Shaping a nanobody against a YCII-related domain

A phenylalanine flanked by a proline and an aspartate was the most distinctive residue of this site, in a loop of a YCII-related domain-containing protein from Acidobacteriaceae. The binder was a 125-residue nanobody. Nothing here was measured, and every structure and outcome is a prediction.

Target sequence: MELMAHFFIKLIGPRPTFPFDMNESERALMTQHAQYFQERFNQRKVLIYGPVMDPQGPYGMGVLEVADDAEARGIMDADPSVVAGLNRYEMYPMKIGGAQASAV

Starting nanobody: QVQLVESGGGVVQPGRSLRLSCAASGSSFILLMEGWYRQAPGKQRELVASIVVEVSATNYADSVKGRFTISRDNSKNTMYLQMNSLKPEDTAVYYCYAFYSRPTSAGGYEFDAYWGQGTQVTVSS

This is the structural model for those sequences.
């Protein structure tokens, strides 16, 4: 029996105009954040991630596949953008009803 | 790199109109969102209007609803902000921005944002 847990992540920027007006230090943190998530994706700890184009302001989303809540929090708390205080996150347990490979 | 070229700012009397334009150019990118933010001296930046390119979904700041309209000409890859019934409170530098994706050599996508140099809009009697 596979004992994996899933968590939905919403990544929220520091202000309503972010990322549209990010400065150089913020851009560097977002580059580190992107690399961090790509690495977790390659390790199969992140199943899907990317920006959601909400016209009131985009936000990041991710789905984690991990052993438990502690592992999920450990991953998110170590995100360079979270460590630096640029982004914050919300995390909710979820169940996967289905998943398919991307057509592209 | 995406390049944004803004135009249309100027000095006008209250109650008049202006139309701002923002042309996006560059290679190997997909526009996801575009819009405008503004900043008056000593004030915080304010998101004015946004458009989600794929579905043309829009959002406006409460302060401009009913007076400003964002639109796109997809054939020219150009965004417009029609500003009607201008008020002194609308005086600011207006920046267009783009949020976009670009494919990577690893088979995924990078996401980034870029903004223009700004165009001054001044509303005074």
């Amino acid at each position: 029996m596979e004992l994996m847990a899933h968590f939905f992540i919403k990544l929220i920027g520091p202000r309503p105009t972010f990322p549209f007006d990010m400065n150089e230090s913020e851009r560097a943190l977002m580059t580190q954040h992107a690399q961090y998530f790509q690495e977790r994706f390659n390790q199969r700890k992140v199943l899907i991630y990317g920006p959601v184009m909400d016209p009131q302001g985009p936000y990041g989303m991710g789905v984690l596949e991990v052993a438990d809540d502690a592992e999920a929090r450990g991953i998110m708390d170590a995100d360079p953008s979270v460590v630096a205080g640029l982004n914050r996150y919300e995390m909710y347990p979820m169940k996967i009803g289905g998943a398919q490979a991307s057509a592209v | 790199q995406v390049q944004l070229v803004e135009s249309g700012g100027g000095v006008v009397q209250p109650g008049r109109s202006l139309r701002l334009s923002c042309a996006a150019s560059g290679s190997s990118f997909i526009l996801l969102m575009e819009g405008w933010y503004r900043q008056a001296p000593g004030k915080q930046r304010e998101l004015v209007a946004s458009i989600v390119v794929e579905v043309s979904a829009t959002n406006y700041a409460d302060s401009v609803k009913g007076r400003f309209t964002i639109s796109r000409d997809n054939s020219k890859n150009t965004m417009y902000l029609q500003m009607n019934s201008l008020k002194p409170e609308d005086t600011a530098v207006y920046y267009c921005y783009a949020f976009y994706s670009r494919p990577t050599s690893a088979g995924g996508y990078e996401f980034d944002a870029y903004w223009g140099q700004g165009t001054q809009v001044t509303v005074s009697s």

Numbering runs sequentially along each chain, without an antibody scheme. The target's phenylalanine, F20, met the nanobody's framework and CDR3, while the target's P51, M53 and P55 formed a nonpolar stretch contacted by the CDRs. Each round modified the template, meaning the best design so far. Substitutions always refer to the binder.

Round 1 made M33->F/V52->M/Y97->L/D112->W. M33 in CDR1 and V52 in CDR2 had covered target M53 and P55, while in CDR3 Y97 touched F20 and D112 formed a salt bridge with R27. The variant ranked far worse. Both F33 and M52 let go of P55, and tryptophan could lean on R27 but not pair with its charge, so several losses probably added up.

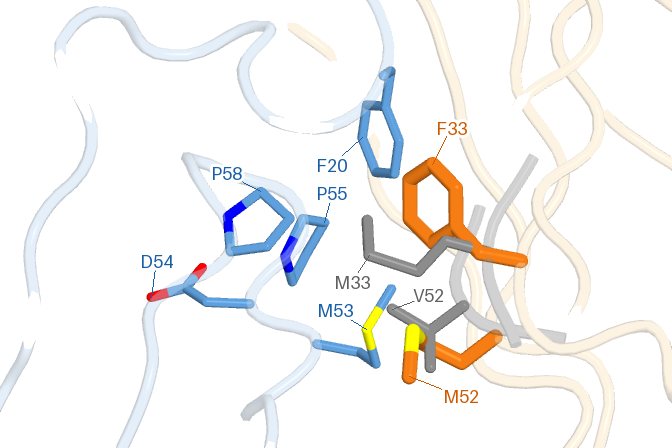
M33->F and V52->M near target F20, M53, P55 and P58, with old side chains gray, new ones orange and target residues blue. These views use one predicted model apiece and draw its polar contacts as dashes; the text goes by what most predictions agree on, which may be fewer bonds.

Round 2 tried G107->R/G108->Q, at CDR3 glycines with no consistent target contact. The design was predicted to bind more tightly and became the template. R107 reached target V104 and Q108 lay against the helix residue F41, although the D112 salt bridge disappeared. Long side chains had apparently extended the interface to surface that glycine could not cover.

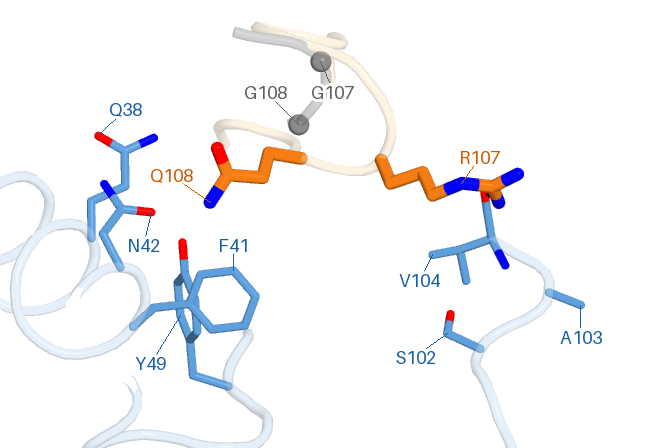
G107->R and G108->Q near target Q38, F41, N42, Y49 and V104, with the old binder laid onto the new pose.

In round 3 the substitutions were N59->L/F99->Q/R107->E/F111->E. N59 in CDR2 had touched target P55 and Q56, and R107 touched V104. In CDR3, F99 spanned F20, P51 and M53, and F111 rested on P51. The calculation strongly disfavored the set and found no reliable binding mode. Putting polar and charged groups against that nonpolar patch was a plausible cause.

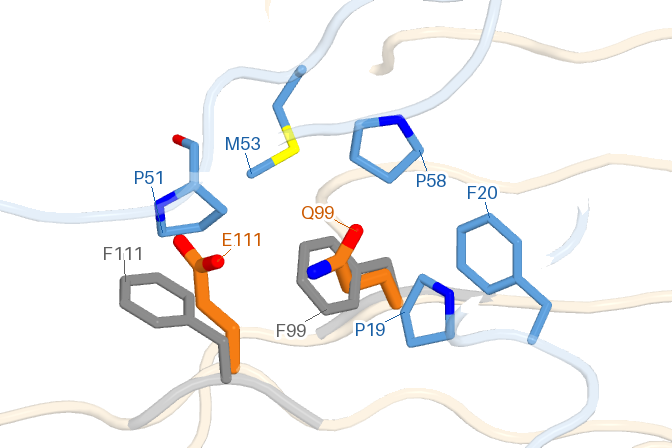
F99->Q and F111->E on the earlier pose, near target F20, P51 and M53.

Round 4, N59->S/F111->L, returned to the residues contacting target P55, Q56 and P51. It ranked worse. Serine kept P55 but fell short of Q56, and leucine still met P51. Aromatic rings stack well on proline, so leucine may have been a poorer partner, though either change could have been responsible.

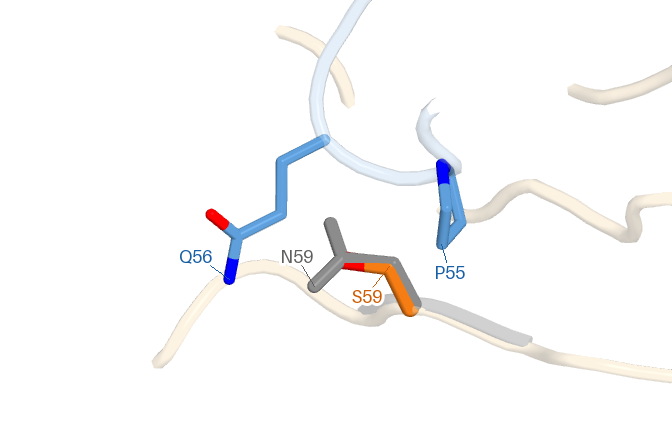
N59->S beside target P55 and Q56.

Round 5 made E34->Q/S56->G, at CDR1 and CDR2 positions without lasting target contacts. The ranking was essentially unchanged, and the template stayed. Neither new residue engaged the target, and losing a hydrogen bond from framework Y37 to the F20 backbone had no evident cost.

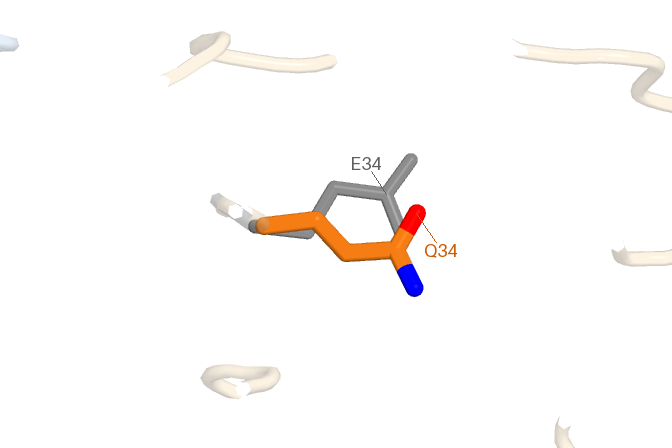
E34->Q, with no target residue close enough to draw.

Round 6 combined S50->G/A57->V/Y97->P/A98->G. In CDR2, S50 had donated a hydrogen bond to the backbone of target P55, which A57 grazed. Y97 lay on F20, with A98 just brushing it. By the model, this variant was much less likely to bind, and it could not be placed with confidence. It lacked the serine hydroxyl and tyrosine ring, and proline followed by glycine may have unsettled the base of CDR3.

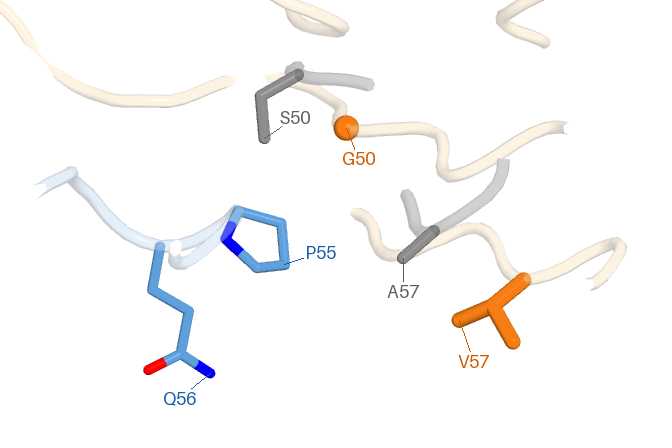
S50->G and A57->V on the earlier pose, beside target P55 and Q56.

L32->V/V52->I/R102->E/A113->L followed in round 7. L32 in CDR1 had touched target M53, and V52 both M53 and P55. In CDR3, A113 sat against P19 and F20, while R102 had no regular partner. Binding was predicted to be far weaker, with no dependable pose. Altered branching near M53 or the charge reversal might have mattered, but the contacts offered no clear explanation.

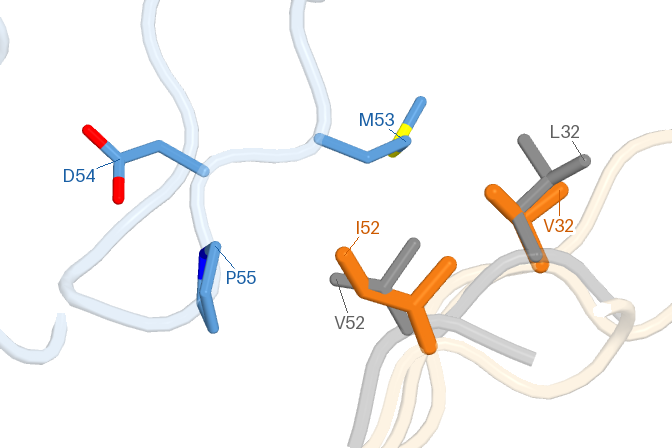
V52->I and L32->V on the earlier pose, near target M53, D54 and P55.

Round 8 paired Y97->V/E110->M, replacing a ring on target F20 and a CDR3 glutamate that made no stable contact. This was predicted to bind worse. Valine still reached F20, M110 found no partner, and Y37 moved its hydrogen bond from the backbone of F20 to that of T17. The smaller valine probably supported F20 less well.

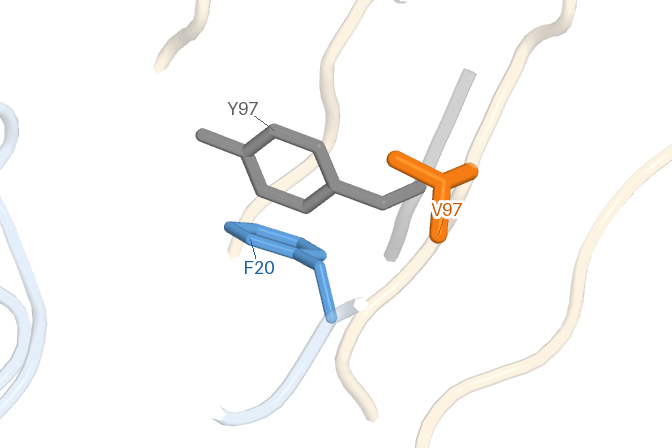
Y97->V beside target F20.

Round 9 introduced A98->V/F111->V, where alanine had skimmed target F20 and phenylalanine covered P51. The calculation disfavored the pair. V111 remained on P51, but V98 had no persistent contact, and framework L47 lost P16 and T17. As in round 4, an aliphatic side chain seemed an incomplete replacement for the ring.

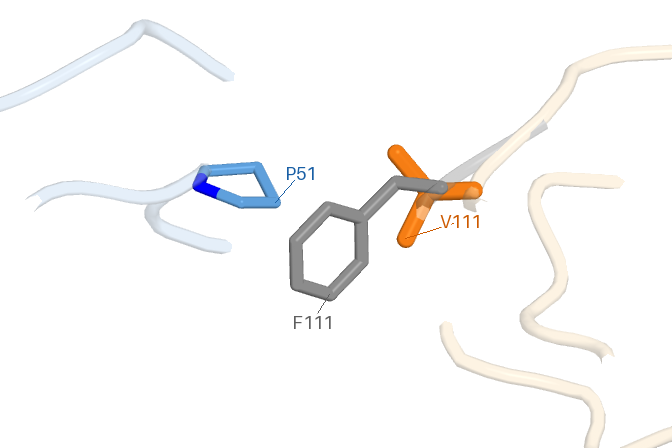
F111->V beside target P51.

Round 10 made M33->I/F99->R/R107->K/F111->L. The old residues had contacted target P55 and P58, the F20/P51/M53 patch, V104 and P51, respectively. The result ranked far worse and yielded no trustworthy complex. Arginine in the nonpolar center was an obvious suspect, though it was not tested alone.

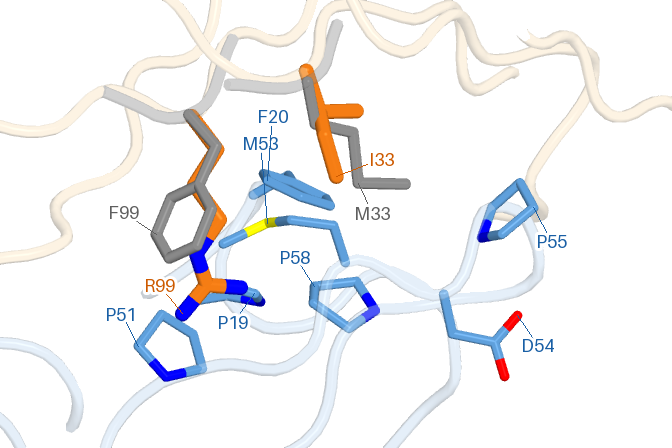
M33->I and F99->R on the earlier pose, near target F20, P51, M53, P55 and P58.

Round 11, F99->Y/F111->R, changed just the two rings that shared target P51, with F99 also meeting F20 and M53. Predicted binding was much weaker, and the docking was uncertain. A hydroxyl and a guanidinium group would both be costly to bury without partners, which may explain the drop.

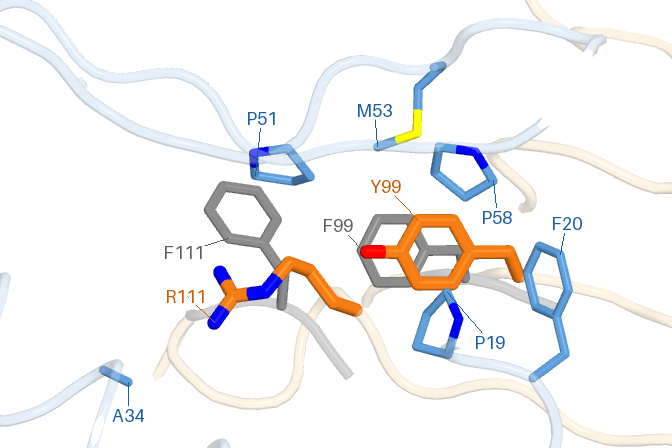
F99->Y and F111->R near target F20, A34, P51 and M53.

Round 12 brought F99->M/T104->I/A113->F/Y114->F, all in CDR3. F99 had bridged target F20, P51 and M53, and A113 touched P19 and F20, while T104 and Y114 were not steadily engaged. The calculation favored this design, which became the template. M99 kept the old contacts and added P58, F113 extended to M22, and binder I104 met Q38; F114 stayed uninvolved. Q108 also gained a hydrogen bond to target Y49. Broader nonpolar coverage probably helped, but no single substitution could take the credit.

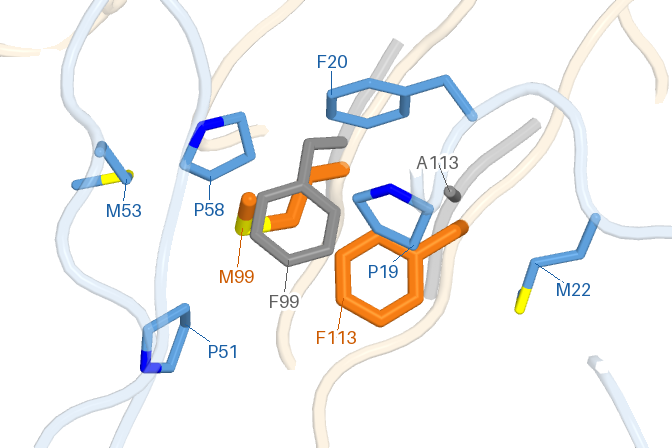
F99->M and A113->F among target P19, F20, M22, P51, M53 and P58.

Round 13 tested M33->F/Y97->V, where methionine had lain across target M53 and P55 and tyrosine against F20. The model judged binding much less likely. F33 gave up M53 for F20 and P58, V97 stayed on F20, and framework R45 lost its salt bridge to target D21. Reshaping the packing around F20 may have disturbed that neighboring charge pair.

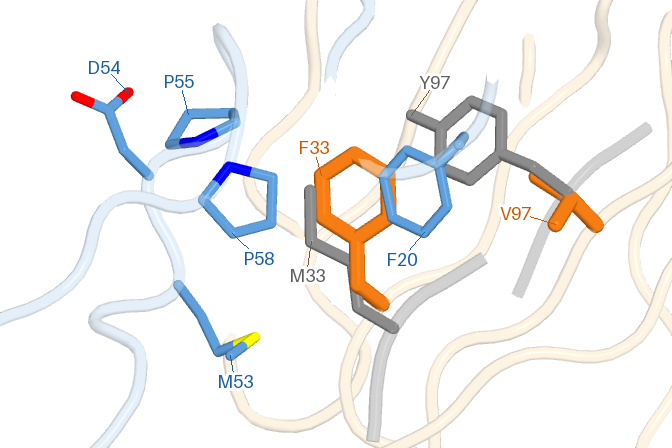
M33->F and Y97->V near target F20, M53, P55 and P58.

In round 14, I30->R/E110->M replaced a CDR1 residue with no sustained contact and a glutamate that only grazed target Q38. The variant was predicted to bind better and took over as template. R30 remained unengaged, but M110 settled on target A34. R107 now met F41, Q108 hydrogen-bonded to N42, and Y109 touched target V104. Methionine plausibly suited the small nonpolar A34, although it had found no contact in round 8 and R30 might have contributed indirectly.

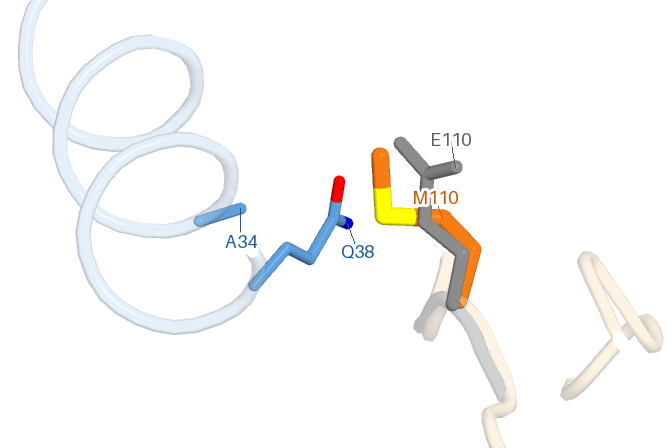
E110->M beside target A34 and Q38.

Round 15 made Y109->S/F113->S, at the CDR3 rings lying on target V104 and on P19, F20 and M22. It ranked far worse, and no convincing pose emerged. Small polar serines presumably left both nonpolar surfaces uncovered.

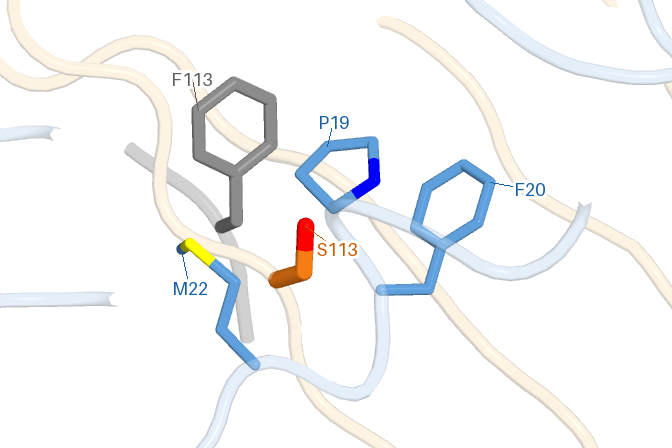
F113->S near target P19, F20 and M22.

Round 16 combined L32->S/Y97->L/M99->I/R107->H. L32 had brushed target M53, Y97 touched F20, M99 spanned F20, P51 and M53, and R107 lay on F41. The set was heavily disfavored by the calculation, leaving its placement unresolved. Isoleucine and histidine may have lacked the reach of methionine and arginine, and the ring at 97 was gone again.

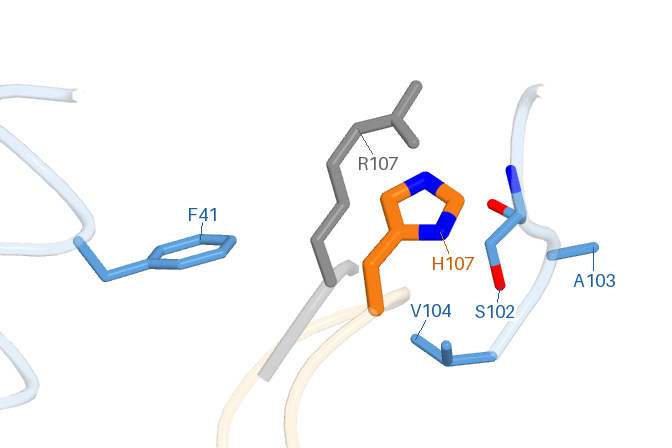
R107->H on the earlier pose, near target F41, S102, A103 and V104.

Round 17 tried A98->P/Y109->Q, at a marginal contact with target F20 and the ring on target V104. The design was predicted to bind far more weakly. Q109 still touched V104, but P98 did not engage the target, and Y37 and R45 both lost T17. Proline may have distorted the start of CDR3, and glutamine offered valine less nonpolar surface.

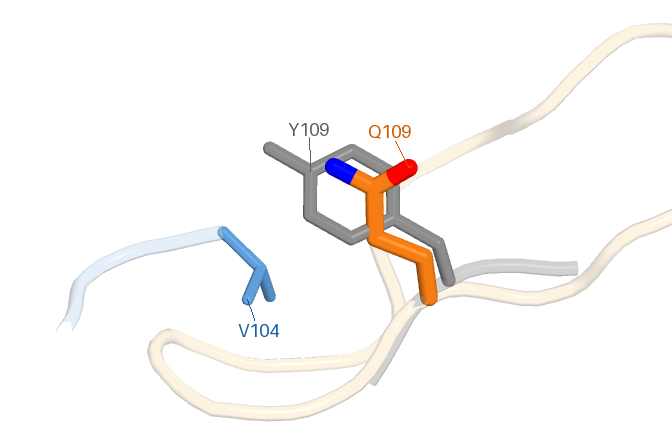
Y109->Q beside target V104.

Round 18 made A98->G/F111->I, again changing the light touch on target F20 and the ring on P51. It ranked worse. Both contacts survived, but Y37 lost its hydrogen bond to F20 and Y109 left target V104. A looser backbone or the missing ring could have shifted CDR3.

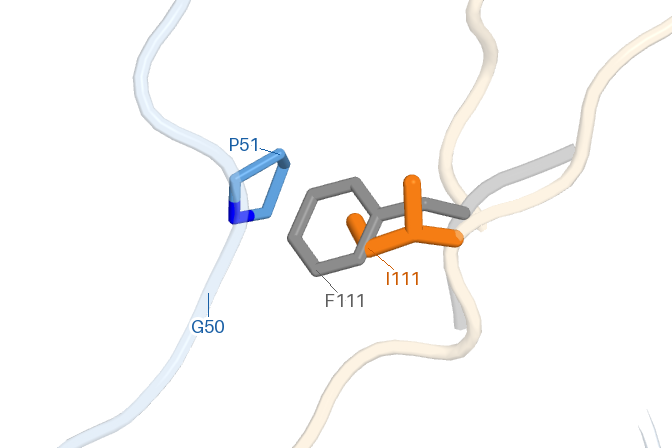
F111->I beside target G50 and P51.

The best design overall was the round 14 template, carrying I30->R/F99->M/T104->I/G107->R/G108->Q/E110->M/A113->F/Y114->F. It ranked far better than the start, with a confidently predicted interface.

Final nanobody: QVQLVESGGGVVQPGRSLRLSCAASGSSFRLLMEGWYRQAPGKQRELVASIVVEVSATNYADSVKGRFTISRDNSKNTMYLQMNSLKPEDTAVYYCYAMYSRPISARQYMFDFFWGQGTQVTVSS

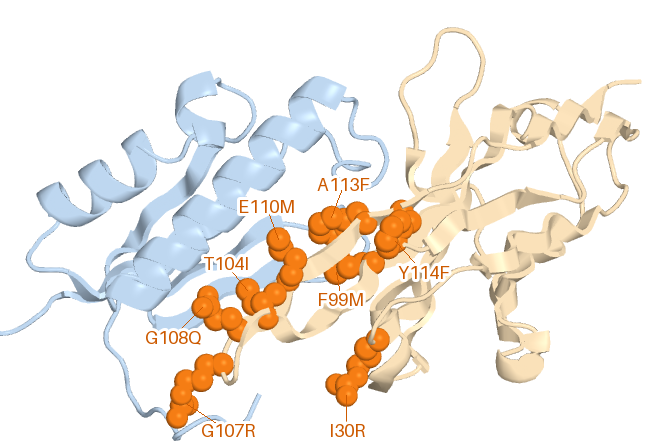
The final complex, with the target pale blue, the binder pale orange and side chains that differ from the start as orange spheres.

The predictions favored a binder that surrounds target F20 with large, mostly aromatic side chains: Y37, Y97, F113 and W115. They favored an unbranched methionine at 99 across F20, P51 and M53, a ring at 111 on P51, and retention of M33 and V52 on M53. Beyond this core, they favored a CDR3 that reaches the target's helix, with I104 on Q38, M110 on A34, R107 and Q108 on F41, and Y109 on the target's V104. Polar groups had defined partners, with R45 paired to target D21 and Q108 hydrogen-bonded to N42 and Y49.

The calculation disfavored designs with polar or charged residues at 99 or 111, without the rings at 97, 109 or 111, with phenylalanine or isoleucine at 33, or with glycine, valine or proline replacing A98. Since substitutions always came in groups, these are recurring patterns and not isolated effects.